Researcher: The target is CcmA, a cell shape determination protein from Thermohalobacteraceae, and the binder is a nanobody, with both numbered sequentially.

Target sequence: MSKSKSLMVLEKNALFQGTLNASGDIKINGIFKGDIYSANNVYISSTGKIIGNVEADNIIINGEVNGNIKAKTKIHLTENSILTGDIITKKFIIDRGAFFNGKCKRIN

Starting nanobody: EVQLVESGGGLVQTGDSLRLSCAASGSTISLYTLAWFRQAPGKQRELVARVKPDGSTKYADFAKVRFTISRDTAKQTVYLQMSSLRPEDTAVYYCAVNEESITYWGQGTQVTVSS

Here is the predicted structure of the unmutated complex.
Amino acid sequence: MSKSKSLMVLEKNALFQGTLNASGDIKINGIFKGDIYSANNVYISSTGKIIGNVEADNIIINGEVNGNIKAKTKIHLTENSILTGDIITKKFIIDRGAFFNGKCKRIN
Amino acid sequence: EVQLVESGGGLVQTGDSLRLSCAASGSTISLYTLAWFRQAPGKQRELVARVKPDGSTKYADFAKVRFTISRDTAKQTVYLQMSSLRPEDTAVYYCAVNEESITYWGQGTQVTVSS
Repeated sequence: MSKSKSLMVLEKNALFQGTLNASGDIKINGIFKGDIYSANNVYISSTGKIIGNVEADNIIINGEVNGNIKAKTKIHLTENSILTGDIITKKFIIDRGAFFNGKCKRIN
Repeated sequence: EVQLVESGGGLVQTGDSLRLSCAASGSTISLYTLAWFRQAPGKQRELVARVKPDGSTKYADFAKVRFTISRDTAKQTVYLQMSSLRPEDTAVYYCAVNEESITYWGQGTQVTVSS
């Protein structure tokens, strides 16, 4: 792994509508309406809100997501997370305080 | 083991106020995060309001001014005070608690707001 990976950040109080496709990490602190695809990690902070679908290798949620989520390796709902929608992932972790409303499908 | 029973729903007019109650049994609600969600026909269930053990709250944008979440830990009850109701608030309202990484849901109470 000789290449470094970039980080794209949607800042707090920002609003974006569209499709985001990146090879590196994505951090959402603002409001994103649409679909997000990353070859690596996606982080939704406590101020972040996603209306749409998210696909990545690992997805860590500490904010709000309304849509379907697919992670090749892991989805982690931390204490401030609120997820409405279905998930597909190899590993699913829900911390104390998180709310999840949807169906979970495990993959091997 | 944990059971949540919502009550207080009904048919009301635009502009009315309504208080929803959620009685919890098998839980010490002061220790856990509590929430109200709602689901309108054909829509996904969405957050209305959340309260953490430390008393901090979060509201959906549509609820920030018109709705208030509160709790009475002595009665093991969580409330949703709704004011200035609109037809768009018509939905089934659900109480929820996250206890030890498990989310428990009530069966819901119907709120219908006529014009």

Where is the site?

Modeller: It spans the target's Glu79 to Asn101, with Ile82, Ile94, Phe99 and Phe100 in strands, and Asn80 and Asp95 to Ala98 in loops. All structures and outcomes here are computed, and none is confirmed by experiment.

Researcher: What does Tyr32Gly/Asn98Thr do to the nanobody's CDR1 and CDR3?

Modeller: The starting design has no reliable pose, so neither old residue has assignable contacts. Predicted affinity rises, making this mutant the template for further replacements. Thr98 lies against the target's Gly97 and Phe99 and hydrogen-bonds to its Ala98 backbone, while Gly32 makes no lasting contact. Added fit, removed bulk or both could be responsible.

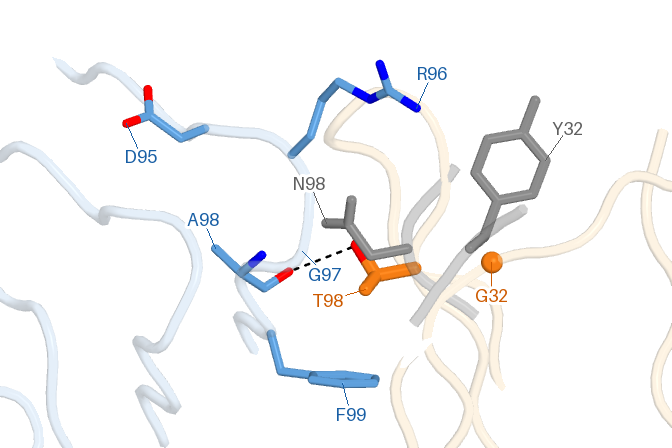
Asn98Thr and Tyr32Gly near target Asp95 to Phe99, with old side chains gray, new ones orange and target residues blue. In every panel, a dashed line is a polar contact in that particular model; the discussion ignores those that don't recur across predictions.

Researcher: And Lys58Gly/Thr103Asn?

Modeller: Lys58 in CDR2 rests on target Ile82, and Thr103 in CDR3 on target Phe99. Predicted affinity holds about level, so the template stays. Asn103 keeps that packing and bonds to the target backbone at Ala98 and Phe100, perhaps offsetting the contact Gly58 gives up.

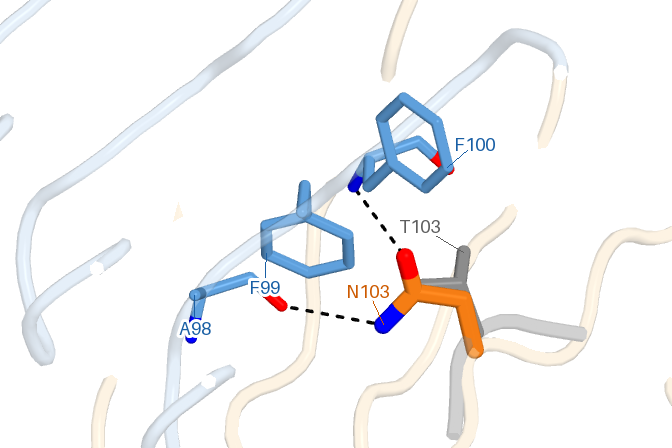
Thr103Asn beside target Ala98, Phe99 and Phe100.

Researcher: What about Val97Leu/Thr98Arg/Glu100Gln, all in CDR3?

Modeller: Val97 grazes target Phe99, Thr98 holds the target's Gly97 to Phe99, and Glu100 forms a salt bridge with target Arg96. Predicted affinity falls sharply, and no reliable pose remains. Removing a negative charge and adding a positive one near that arginine may be unfavorable.

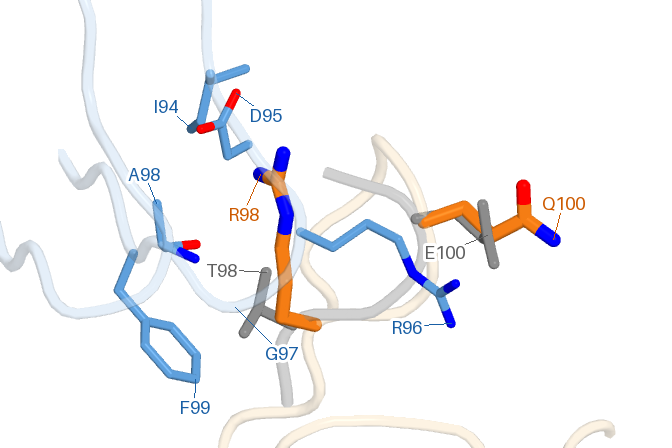
Thr98Arg and Glu100Gln near target Ile94 to Phe99.

Researcher: How does Ala35Met/Thr98Tyr/Ser101Pro fare?

Modeller: Ala35, like Thr98, touches target Phe99, while Ser101 packs against target Ile94 and bonds to its backbone. There is a steep fall in predicted affinity, with no settled pose. The larger side chains may crowd the phenylalanine, and proline cannot donate a hydrogen bond.

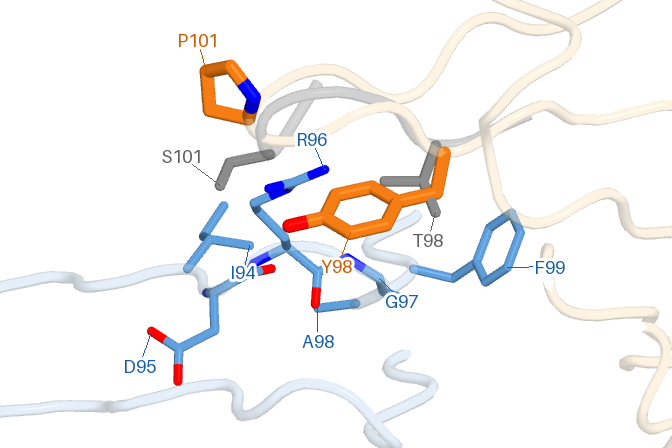
Thr98Tyr and Ser101Pro overlaid on the template's pose, near target Ile94 to Phe99.

Researcher: And Lys52Arg/Thr98Asn/Ser101Tyr?

Modeller: Lys52 in CDR2 hydrogen-bonds to target Asn80, and the other two bond to the target backbone at Ala98 and Ile94. Predicted affinity falls a long way, and the pose becomes uncertain. Asparagine may fit less well than threonine, or tyrosine may be too large.

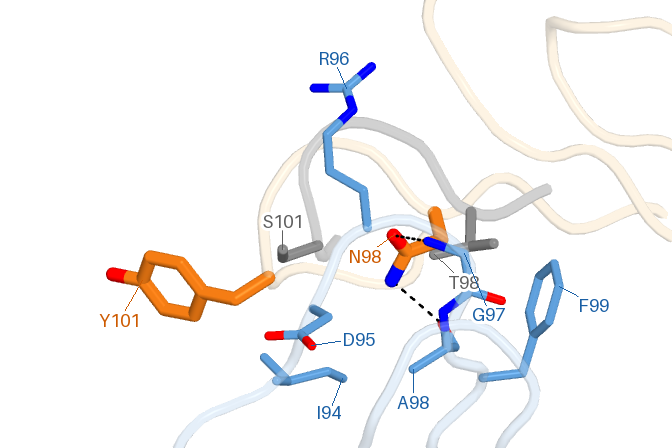
Thr98Asn and Ser101Tyr beside target Ile94 to Phe99.

Researcher: What happens with Gly32Tyr/Thr103Gly?

Modeller: Gly32 has no regular partner, and Thr103 leans on target Phe99. The mutant loses much predicted affinity and has no dependable pose. Glycine offers no side chain for packing, and the restored tyrosine may get in the way.

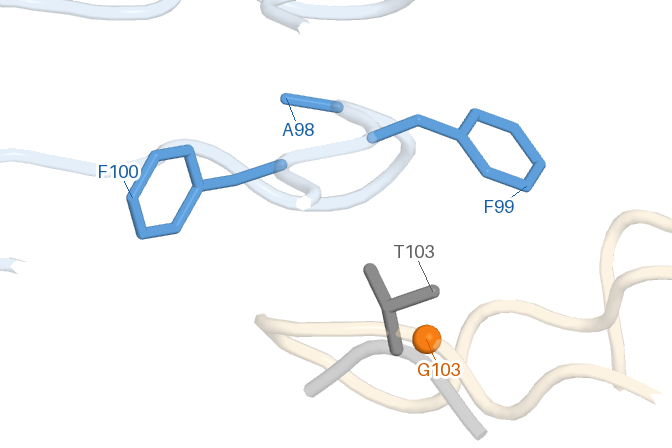
Thr103Gly near target Ala98, Phe99 and Phe100.

Researcher: How about Lys52Arg/Ser101Asn/Ile102Arg?

Modeller: Lys52 bonds to target Asn80, Ser101 engages target Ile94, and Ile102 has no consistent contact. Predicted affinity rises, and this becomes the template. Arg52 and Asn101 preserve the old interactions, while Arg102 brushes target Ile94. The nanobody gains packing from Thr33 to target Gly97, Arg45 to target Asn101 and Thr98 to target Ile94, but Arg50 and Thr98 leave target Phe99, and Lys58 leaves target Ile82. That suggests a slight reseating, which no single replacement can be credited with.

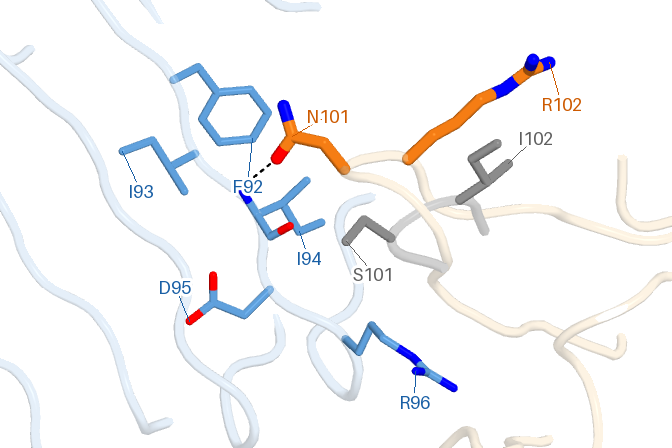
Ser101Asn and Ile102Arg beside target Phe92 to Arg96.

Researcher: And Gly32Ala/Val51Ile?

Modeller: Gly32 now skims target Arg96, while Val51 in CDR2 has no stable target contact. Predicted affinity rises greatly, giving a new template. The replaced positions make the same contacts as before, but Leu31 gains a backbone hydrogen bond to target Arg96, Thr98 packs against that arginine, and Thr103 against target Phe100. The effect seems indirect: alanine may stiffen CDR1, or isoleucine may fill the nanobody's interior better.

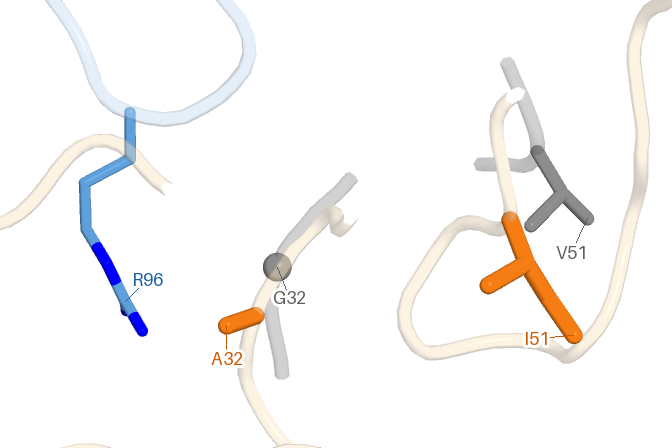
Gly32Ala and Val51Ile, shown with target Arg96.

Researcher: What does Thr33Glu/Thr103Tyr give?

Modeller: Thr33 covers target Gly97 and Phe99. Thr103 sits against target Phe99 and Phe100, bonding to the latter's backbone. Predicted affinity falls heavily, leaving no trustworthy pose. A charge beside the phenylalanine, or a large ring in threonine's place, could disrupt this patch.

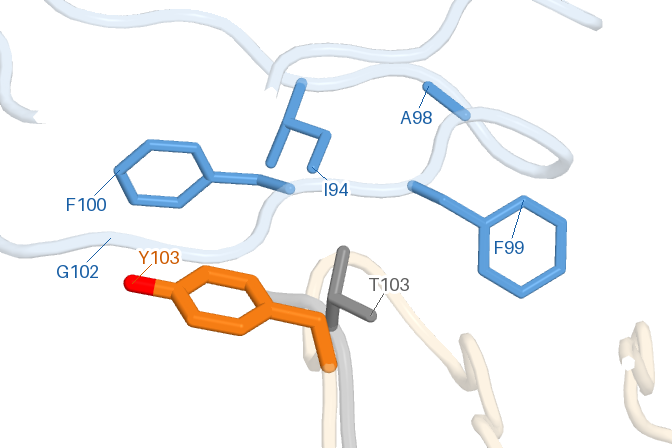
Thr103Tyr near target Ile94, Ala98, Phe99, Phe100 and Gly102.

Researcher: And Leu34Met/Thr98Glu?

Modeller: Leu34 only grazes target Phe99, whereas Thr98 packs against target Ile94 and Arg96 and bonds to the target's Ala98 backbone. The fall in predicted affinity is large, and the pose is unresolved. Despite the nearby arginine, glutamate may be too long and costly to bury.

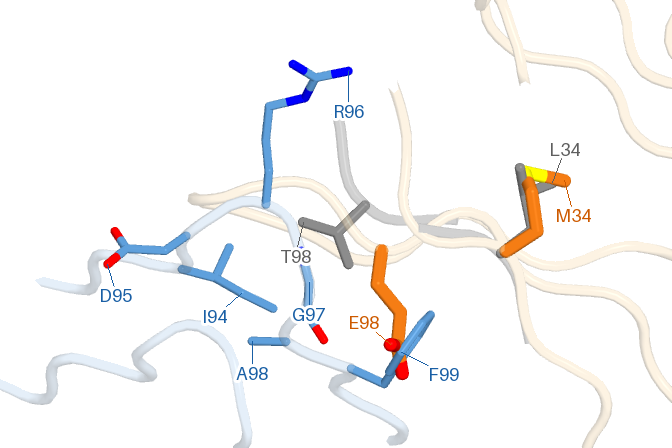
Thr98Glu and Leu34Met overlaid on the template's pose, near target Ile94 to Phe99.

Researcher: What about Arg52Asp/Thr98Ile/Asn101His?

Modeller: Arg52 bonds to target Asn80, Thr98 to target Ala98, and the nanobody's Asn101 to the target backbone at Phe92 and Ile94. Predicted affinity falls far, with no clear pose. Three hydrogen-bonding positions change together, so any could be responsible. Isoleucine keeps threonine's branching but lacks its hydroxyl.

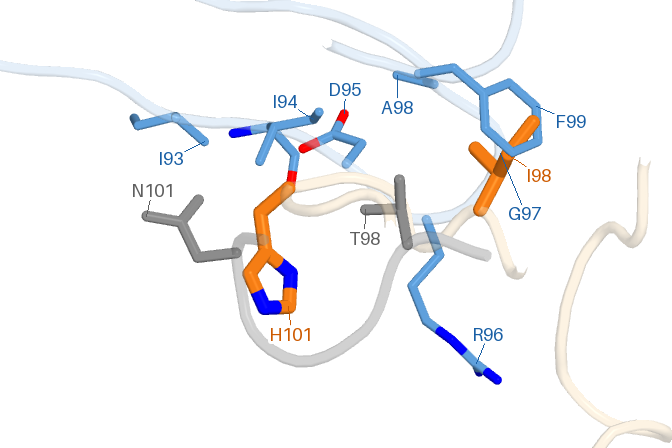
Thr98Ile and Asn101His overlaid on the template's pose, near target Ile93 to Phe99.

Researcher: And Leu31Phe/Arg102Lys?

Modeller: Leu31 makes its backbone bond to target Arg96, and Arg102 lightly touches target Ile94. Predicted affinity falls steeply. Both interactions survive with the new residues, so the contacts do not explain the loss.

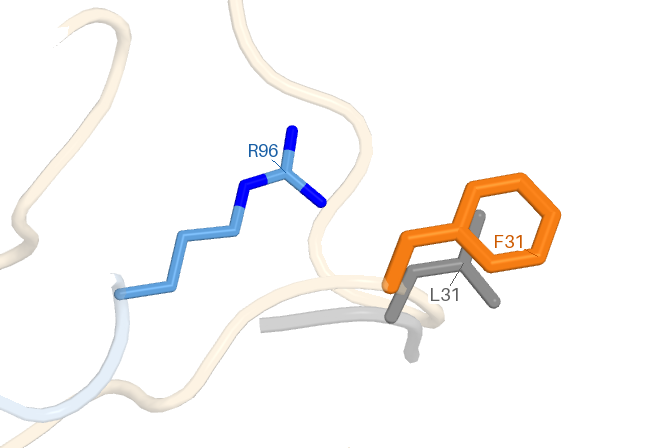
Leu31Phe beside target Arg96.

Researcher: How does Leu31Ala/Thr98Phe compare?

Modeller: Both old residues contact target Arg96, and Thr98 also engages target Ile94 and Ala98. A large fall in predicted affinity follows, without a credible pose. Phenylalanine probably overfills the threonine's space, though losing the leucine side chain could also unsettle CDR1.

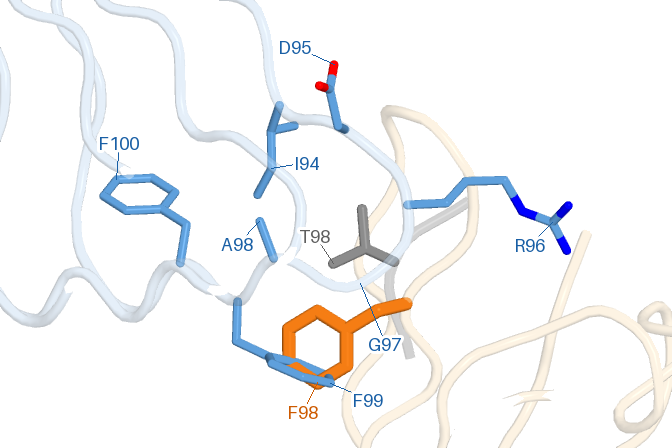
Thr98Phe overlaid on the template's pose, near target Ile94 to Phe100.

Researcher: And Ala32Tyr/Asn101Ser/Thr103Ser?

Modeller: Ala32 skims target Arg96, the nanobody's Asn101 bonds to target Phe92 and Ile94, and Thr103 contacts target Phe99 and Phe100. Predicted affinity falls substantially. Tyr32 packs against target Arg96, but Thr98 loses its packing there and Glu99 its salt bridge. Ser101 forms neither backbone bond, and Ser103 keeps target Phe100 but not Phe99. Nanobody Gln44 gains contact with target Asn66, while Arg45 leaves target Asn101. The tyrosine may displace CDR3, and the serines may be too small to hold it.

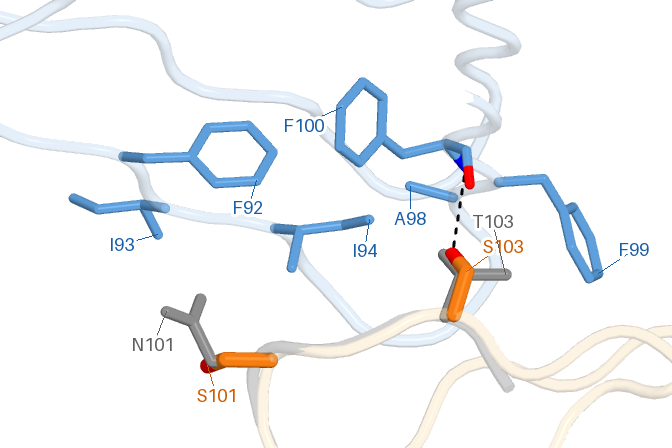
Thr103Ser and Asn101Ser near target Phe92 to Ile94 and Ala98 to Phe100.

Researcher: What about Leu31Phe/Thr103Ile?

Modeller: Leu31 bonds to target Arg96, and Thr103 combines packing with a bond to the target's Phe100 backbone. Predicted affinity falls markedly, and no firm pose emerges. Position 103 may need a polar group, but Leu31Phe already features in another large fall.

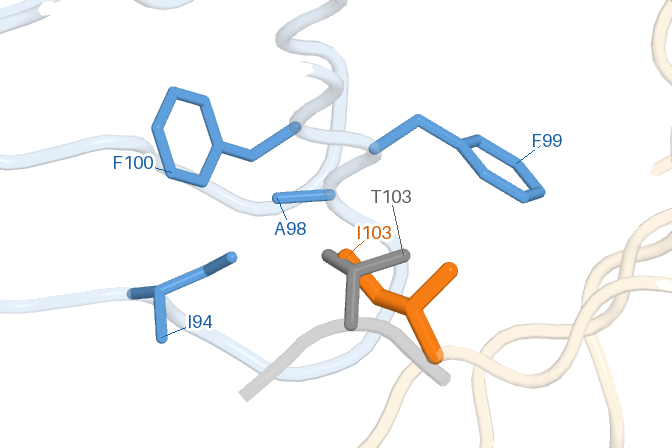
Thr103Ile near target Ile94, Ala98, Phe99 and Phe100.

Researcher: And Leu31Phe/Thr98Leu?

Modeller: Leu31 and Thr98 both meet target Arg96, with Thr98 also bonded to target Ala98. Predicted affinity falls far below the template's, with no reliable pose. Leucine is larger than threonine and lacks its hydroxyl, although Phe31 again clouds the cause.

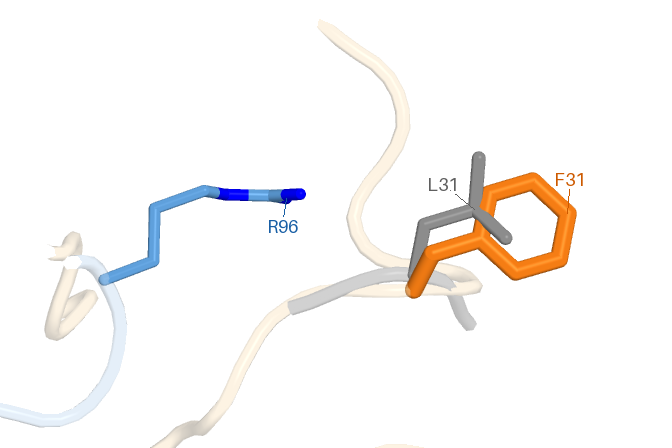
Leu31Phe overlaid on the template's pose, beside target Arg96.

Researcher: Which design is best overall?

Modeller: It is the template carrying Tyr32Ala/Val51Ile/Lys52Arg/Asn98Thr/Ser101Asn/Ile102Arg. Its predicted affinity is far above the start's, and its modelled interface is moderately confident.

Final nanobody: EVQLVESGGGLVQTGDSLRLSCAASGSTISLATLAWFRQAPGKQRELVARIRPDGSTKYADFAKVRFTISRDTAKQTVYLQMSSLRPEDTAVYYCAVTEENRTYWGQGTQVTVSS

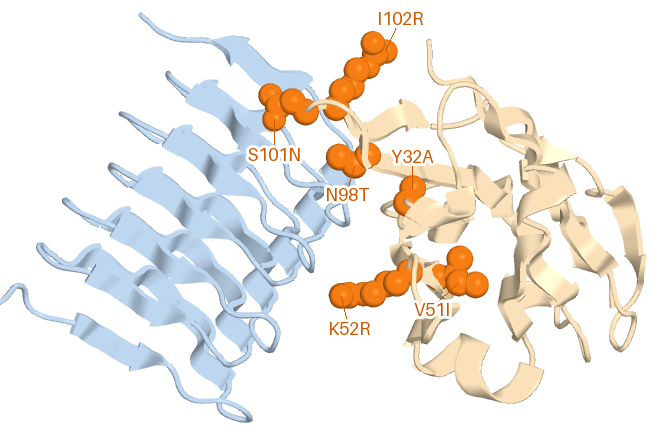
The final complex, with the target pale blue, the nanobody pale orange and side chains differing from the start as orange spheres.

Researcher: So what does this target want from a binder?

Modeller: The predictions favor nonpolar cover for its exposed strands and hydrogen bonds to its backbone. The nanobody's Thr33, Ala35, Phe37, Ala96 and Thr103 surround target Phe99, while Phe37 and Leu47 cover target Ile82. Compact polar residues, Thr98, Asn101 and Thr103, bond to the target backbone, aided by framework Trp105. Asparagine also seems tolerated at 103. Nanobody Glu99 and the Leu31 backbone hold target Arg96, and Arg52 reaches target Asn80.

The predictions also favor a small residue at nanobody position 32, with alanine there and isoleucine at 51 in the best design. They argue against replacing Thr98, against aromatic rings at 31, 32, 101 or 103, and against charge at 33. Since every mutant combines replacements, these preferences remain inferences.